Student: What is the target, and where does the antibody sit?

Tutor: It is a bacteriocin immunity protein from Weissella. An antibody Fv is modelled against a largely helical surface and adjoining loops. Structures and outcomes alike are computed predictions, with no binding measurements behind them.

Student: Here are the sequences, each chain numbered sequentially.

Target: MFFNKQRRIDRLERAQVLDAVMGLQQVLNEADVINELLLVAQRVATRMERGEDARRWANRLVAYIDFSVFNRTFTLPDGAAPYVAQLREIGKLAGVNGAYRTDYGSAAQF

Starting Fv: VH: QVQLVQSGAEVKKPGASVKVSCKASGYTFIDYAMNWMRQAPGQGLEWMGWIMVRYGVATYADKFQGRVTFTLDTSISTAYMELSRLRSDDTAVYYCARMDLYGKGAALDYWGQGTLVTVSS VL: DVVMTQSPLSLPVTLGQPASISCRSSQSLVDNNGNKRLHWYLQKPGQSPQLLIYLASKRASGVPDRFSGSGSGTDFTLKISRVEAEDVGVYYCMQTVTKLFTFGQGTKLEIK

Here is the predicted structure of the unmutated complex.
């Protein structure tokens, strides 16, 4: 019977995703870059504040970033790497269907 | 230490295919992309394309689209390049090179030793 | 495709003298973050290419400070302040601003 433990883990992971997203936004703002990632990052932050699944949304956000950089839609400043790494560590815990999906590169899913 | 070790030299006839391997060590394979280049004898470097290892998604240079395929075996940290319908002007040294998707502006920071592919009748 | 044009294609240099290699592109190599996505490689005789300079001006690990890169937009330069025997080889520039990467033709540096 570990209901309280799971709820604590969920809250900690949401806080970690929120911290990483805010760090990412700060780096992008310091680079004076306005792009779709700022909007997507804010939407993920809002979902964390609403209590949504941290692992799923971190996974989706990292895939969106990976495909956006791959397709040269935008580039990240070097200071972004630690925050992307933090999101990736949480997002890999989402489990399962890590297979390629074209919707990972779409902002509409956020 | 990062190391990319490629398969040995190959001799092929026109119309055949070749598959070159590139085994990575000293880093987390899925965190990087792998690029492929070739260099004909006495000529410059020619970029063939790259593969994003984590997702298995490739981009090919237009010249090679339809003839080249990049594949992976992540269980042994190995990337492959297969070139089909070989012609004599495909004779070249083929290189793999690592790329950080996010860092160094996508510079190619580590290269394999090269694989000579000779296509002759 | 982005066309990369190097000059000179052949560069004989006296030991201890400076050398300069130009790379020009058919479009700007500056990305949306202001990064200059132009890189330099050295291929020594009989060896694989090695990364020398990335992002126009940043030296790769272990590269001596006699190598420097500069430029912006479409015009970039690699300079060697004093050429040493170990600097012999072919120098390539490469752009990574677009999805399809392209190399310059190469500049062969030789000792007179």
């Amino acid at each position: 019977m570990f209901f309280n433990k799971q709820r604590r883990i969920d809250r900690l992971e949401r806080a970690q995703v929120l911290d990483a997203v805010m760090g990412l936004q700060q780096v992008l703002n310091e680079a004076d870059v306005i792009n779709e990632l700022l909007l997507v990052a804010q939407r993920v932050a809002t979902r964390m504040e609403r209590g949504e699944d941290a692992r799923r949304w971190a996974n989706r956000l990292v895939a969106y970033i990976d495909f956006s950089v791959f397709n040269r839609t935008f580039t990240l400043p070097d200071g972004a790497a630690p925050y992307v790494a933090q999101l990736r560590e949480i997002g890999k815990l989402a489990g399962v269907n890590g297979a390629y999906r074209t919707d990972y590169g779409s902002a509409a899913q956020f | 230490q990062v190391q990319l070790v490629q398969s040995g030299a190959e001799v092929k006839k026109p119309g055949a295919s070749v598959k070159v391997s590139c085994k990575a060590s000293g880093y987390t394979f899925i965190d990087y992309a792998m690029n492929w280049m070739r260099q004909a004898p006495g000529q410059g470097l020619e970029w063939m394309g790259w593969i994003m290892v984590r997702y298995g998604v490739a981009t090919y240079a237009d010249k090679f689209q339809g003839r080249v395929t990049f594949t992976l075996d992540t269980s042994i940290s190995t990337a492959y390049m297969e070139l089909s319908r070989l012609r004599s002007d495909d004779t070249a040294v083929y290189y793999c090179a690592r790329m950080d998707l996010y860092g160094k502006g996508a510079a190619l920071d580590y290269w394999g030793q090269g694989t000579l592919v000779t296509v002759s009748s | 495709d982005v066309v990369m044009t190097q000059s000179p294609l052949s560069l004989p240099v006296t030991l201890g003298q400076p050398a300069s290699i130009s790379c020009r592109s058919s479009q700007s190599l500056v990305d949306n973050n202001g990064n200059k996505r132009l890189h330099w490689y050295l291929q020594k005789p009989g060896q694989s290419p090695q990364l020398l300079i990335y992002l126009a001006s940043k030296r790769a690990s272990g590269v001596p400070d006699r190598f420097s890169g500069s430029g912006s937009g479409t015009d970039f330069t690699l300079k060697i302040s004093r050429v040493e025997a170990e600097d012999v080889g072919v120098y390539y520039c490469m752009q990574t601003v677009t999805k399809l990467f392209t190399f310059g033709q190469g500049t062969k540096l030789e000792i007179k």

The first round is light-chain N32S+T96G. N32, in CDR-L1, hydrogen-bonds to target T75 at both backbone and side chain, while T96, in CDR-L3, grazes target R72. What happens?

Tutor: The pair ranks lower than the start, which remains the incumbent. No reliable pose emerges. Serine may be too short to keep those bonds, but either edit could be responsible.

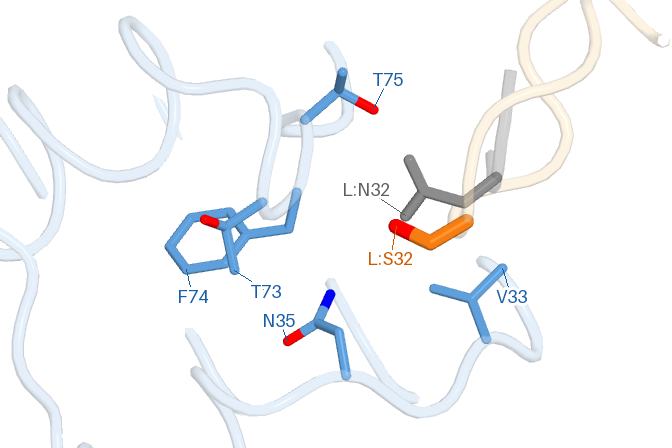
Light-chain N32S near target F74 and T75, with the old side chain gray, the new one orange and target residues blue. In every panel, a dashed line is a polar contact in that particular model; the text goes by what most predictions agree on, which may be fewer bonds.

Student: What about heavy-chain M99K? This CDR-H3 methionine has no consistent target contact.

Tutor: It is predicted to impair binding. The pose is uncertain, though a positive charge may be unwelcome near target R72.

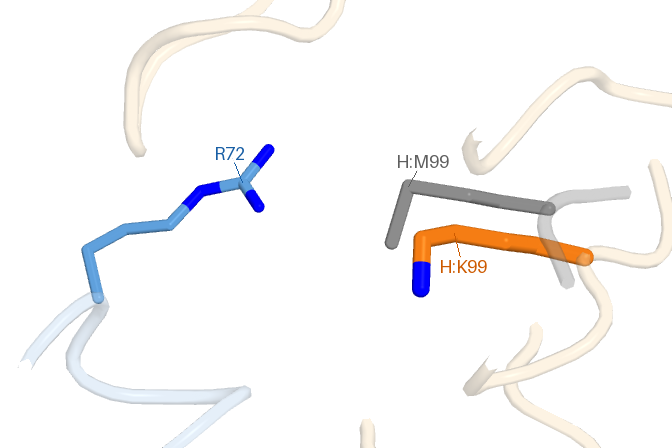
Heavy-chain M99K near target R72.

Student: And light-chain K99T, where the CDR-L3 lysine brushes target F70, N71 and R72?

Tutor: The calculation disfavors it. Without a dependable structure, I can only suggest that threonine lacks the reach.

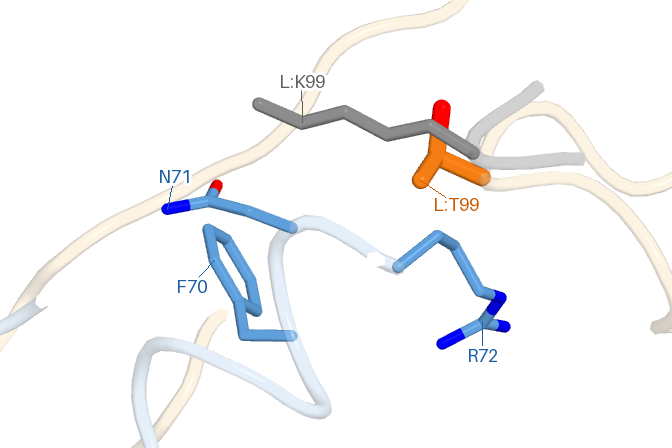
Light-chain K99T beside target F70, N71 and R72.

Student: Next is heavy-chain W50Y+A58R in CDR-H2. W50 rests against target F70, which A58 hardly reaches.

Tutor: This ranks far lower, with no trustworthy pose. Shrinking the ring or adding a bulky charge could disrupt hydrophobic packing; the two effects aren't separated.

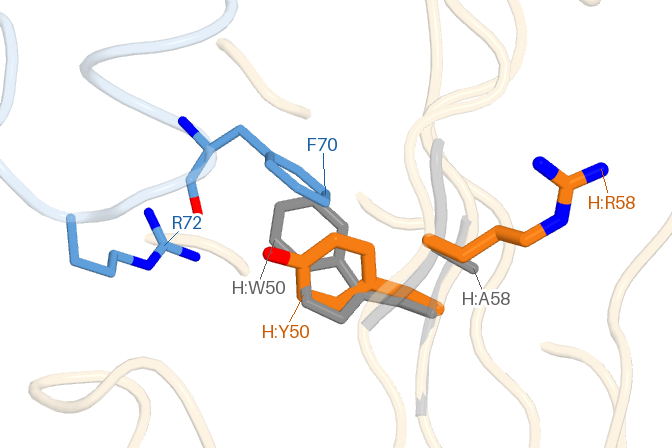
Heavy-chain W50Y+A58R laid onto the earlier design's pose, with target F70 and R72.

Student: Light-chain F101N replaces a CDR-L3 ring lying against target R72. How does it fare?

Tutor: Predicted affinity increases, making this the incumbent. The asparagine only skims R72. Light-chain K99 gains packing against target N71, while light-chain N33 loses target V33. A small polar residue probably suits this charged neighborhood better.

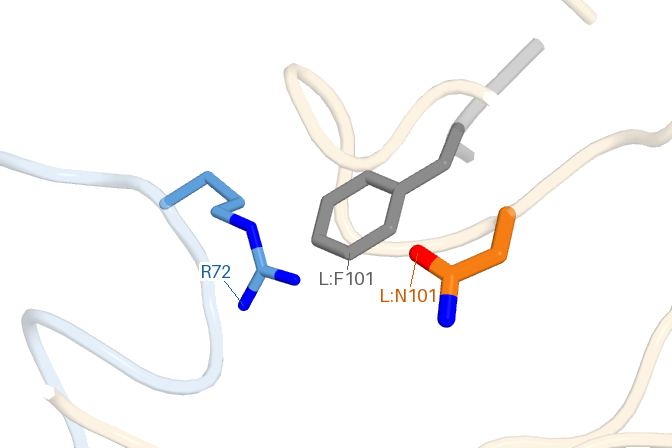
Light-chain F101N beside target R72.

Student: Then comes heavy-chain L101M + light-chain K99L. The CDR-H3 leucine touches target D66 and F70; the lysine packs against and hydrogen-bonds to target N71.

Tutor: Together they are predicted to destabilize the complex. Methionine keeps F70 but loses D66, and the new leucine touches N71 without the hydrogen bond. Either loss might matter.

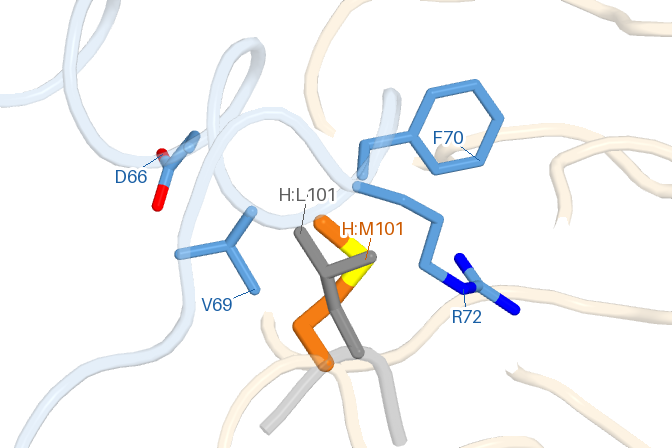
Heavy-chain L101M among target D66, V69 and F70.

Student: What of light-chain K36S+N101D? K36, in CDR-L1, makes no lasting contact, and N101 just skims target R72.

Tutor: The pair is predicted to improve binding and becomes the incumbent. D101 forms a salt bridge with R72, although heavy-chain L101 loses target D66. Charge pairing is the likely reason, but S36, still without steady contact, may contribute by removing a positive charge.

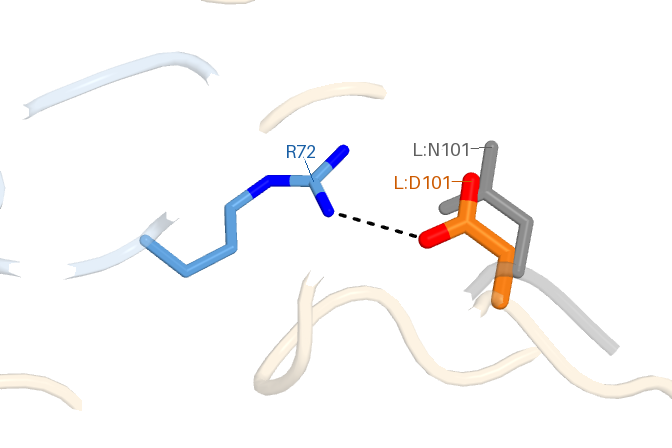
Light-chain N101D beside target R72.

Student: Light-chain K99 now leans on target N71. What does K99R do?

Tutor: The ranking is essentially unchanged, so lysine stays. Arginine also rests on N71, suggesting that either long, positive side chain serves.

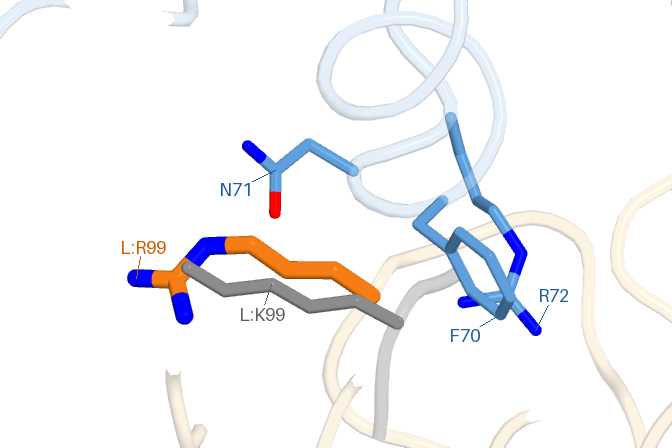
Light-chain K99R near target F70, N71 and R72.

Student: Consider heavy-chain M52W + light-chain D31L. M52, in CDR-H2, contacts target D66, F67 and F70; D31, in CDR-L1, contacts target T75.

Tutor: Predicted affinity decreases. Tryptophan keeps D66 and F70 but loses F67, while leucine touches target R72 and T75. Flexible methionine may fit the helix better, or losing an acid near R72 may be costly.

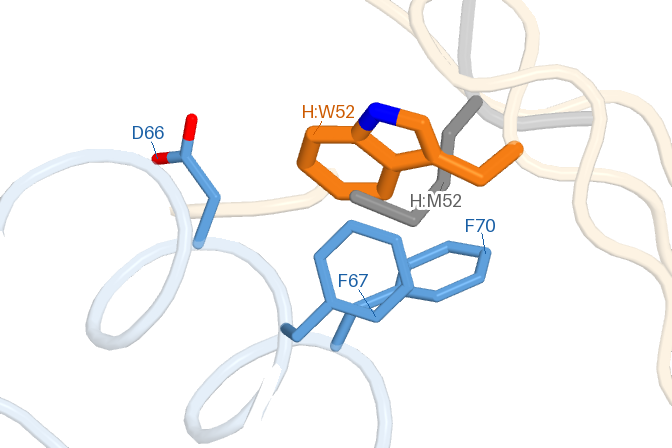
Heavy-chain M52W with target D66, F67 and F70.

Student: How about heavy-chain Y102W + light-chain D101M? The CDR-H3 tyrosine sits against target I65, V69 and L76 and hydrogen-bonds to target D66. The aspartate pairs with target R72.

Tutor: The calculation strongly disfavors this, leaving the pose unresolved. Methionine cannot form the salt bridge, and tryptophan is bulkier and lacks the hydroxyl, so both interactions may suffer.

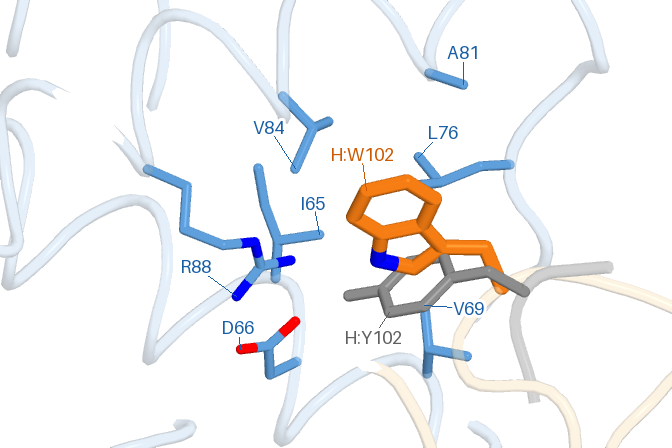
Heavy-chain Y102W among target I65, D66, V69 and L76.

Student: And light-chain R37L+D101N? R37, in CDR-L1, puts a positive charge near target R72, the salt-bridge partner of D101.

Tutor: It ranks about level, and the incumbent stays. L37 grazes target T75, N101 hydrogen-bonds to R72, and light-chain N32 gains target I34. Relief from repulsion may offset the lost salt bridge.

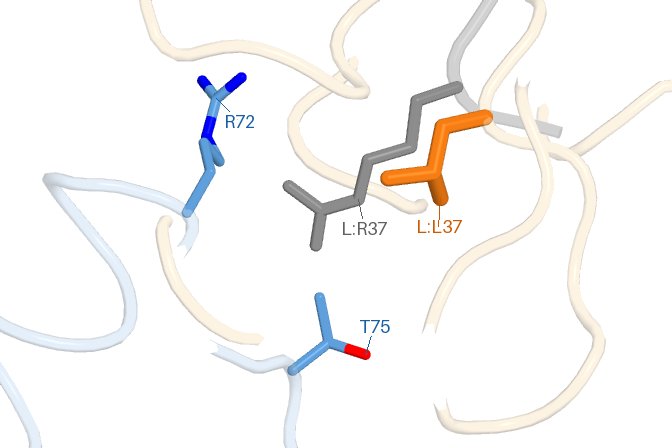
Light-chain R37L near target R72 and T75.

Student: Light-chain D101Y changes that same partner of target R72 on its own. What follows?

Tutor: It is predicted to impair binding. Tyrosine hydrogen-bonds to R72, but the salt bridge goes, as does the backbone hydrogen bond from light-chain T98 to R72. Those losses probably outweigh heavy-chain L101 regaining target D66.

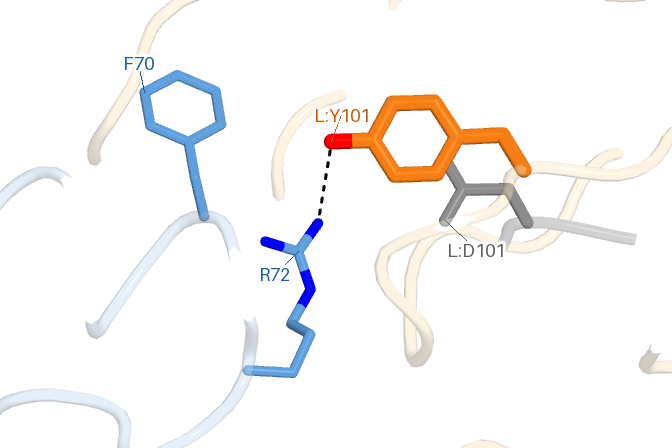
Light-chain D101Y near target F70 and R72.

Student: Now heavy-chain M99S + light-chain N35R. The methionine lightly brushes target R72, and the CDR-L1 asparagine has no regular contact.

Tutor: This is favored by the calculation and becomes the incumbent. R35 forms a salt bridge with target D78, while S99 makes no stable contact. Heavy-chain T59 also gains target F70, and light-chain N33 gains target P77. The bridge is a plausible cause, though neither edit is tested alone.

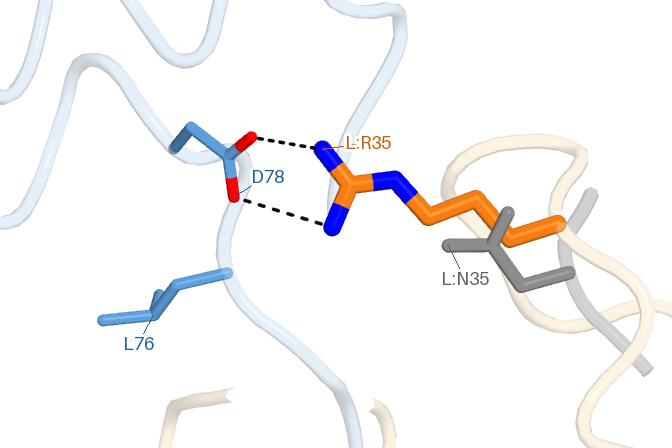
Light-chain N35R near target L76 and D78.

Student: What about heavy-chain Y102H + light-chain V97A? Y102 still contacts target I65, V69 and L76, and bonds to target D66 at side chain and backbone. V97, in CDR-L3, scarcely meets target R72.

Tutor: Predicted affinity hardly moves, so neither edit is kept. Histidine retains V69 and the D66 side-chain bond, and alanine still grazes R72. A smaller ring may suffice if it preserves that bond.

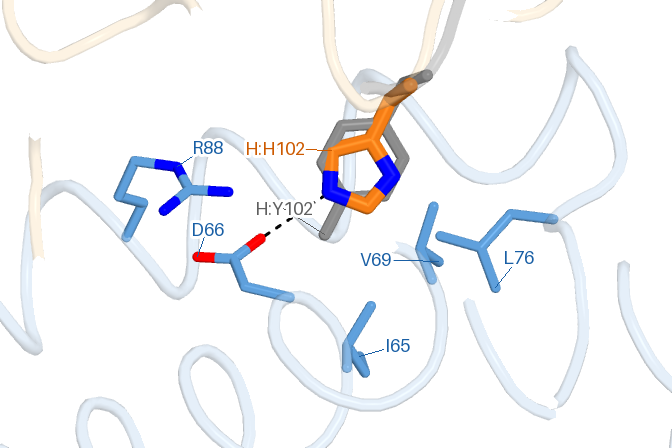
Heavy-chain Y102H among target I65, D66, V69 and L76.

Student: And heavy-chain L101Y, with the leucine now lying against target V69 and F70?

Tutor: It ranks lower. Tyrosine keeps only F70, and heavy-chain T59 loses that residue, although light-chain K99 gains target N71. The larger ring seems to fit this hydrophobic patch less well.

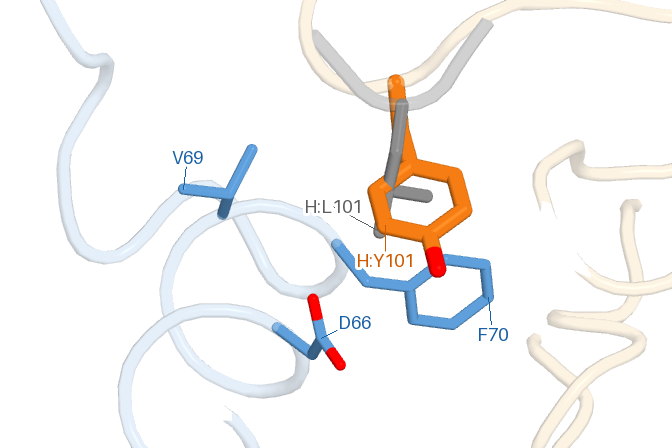
Heavy-chain L101Y near target D66, V69 and F70.

Student: Which design ranks highest overall?

Tutor: The one carrying heavy-chain M99S and light-chain N35R+K36S+F101D. It ranks far higher than the start, and its interface is predicted with confidence.

Final Fv: VH: QVQLVQSGAEVKKPGASVKVSCKASGYTFIDYAMNWMRQAPGQGLEWMGWIMVRYGVATYADKFQGRVTFTLDTSISTAYMELSRLRSDDTAVYYCARSDLYGKGAALDYWGQGTLVTVSS VL: DVVMTQSPLSLPVTLGQPASISCRSSQSLVDNNGRSRLHWYLQKPGQSPQLLIYLASKRASGVPDRFSGSGSGTDFTLKISRVEAEDVGVYYCMQTVTKLDTFGQGTKLEIK

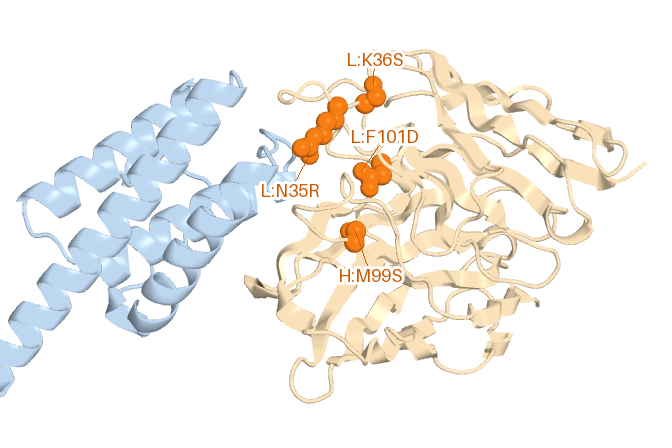
The final complex, with the target pale blue, the binder pale orange and side chains differing from the start as orange spheres.

Student: So what does this target want from a binder?

Tutor: The predictions favor a hydrophobic center with matched charges beside it. Heavy-chain W50, M52, Y55 and L101 cover the target helix around F67, V69 and F70. Heavy-chain Y55 and Y102 hydrogen-bond to target D66, with histidine apparently tolerated at 102.

On the light chain, they favor polar D31, N32 and N33 against target T75, an acid at 101 facing target R72, arginine at 35 facing target D78, and lysine or arginine at 99.

They argue against aromatics at light-chain 101, threonine at light-chain 99, lysine at heavy-chain 99 and tyrosine at heavy-chain 101. Replacing heavy-chain W50, or putting tryptophan at heavy-chain 52 or 102, also looks risky, though that evidence comes only from paired edits.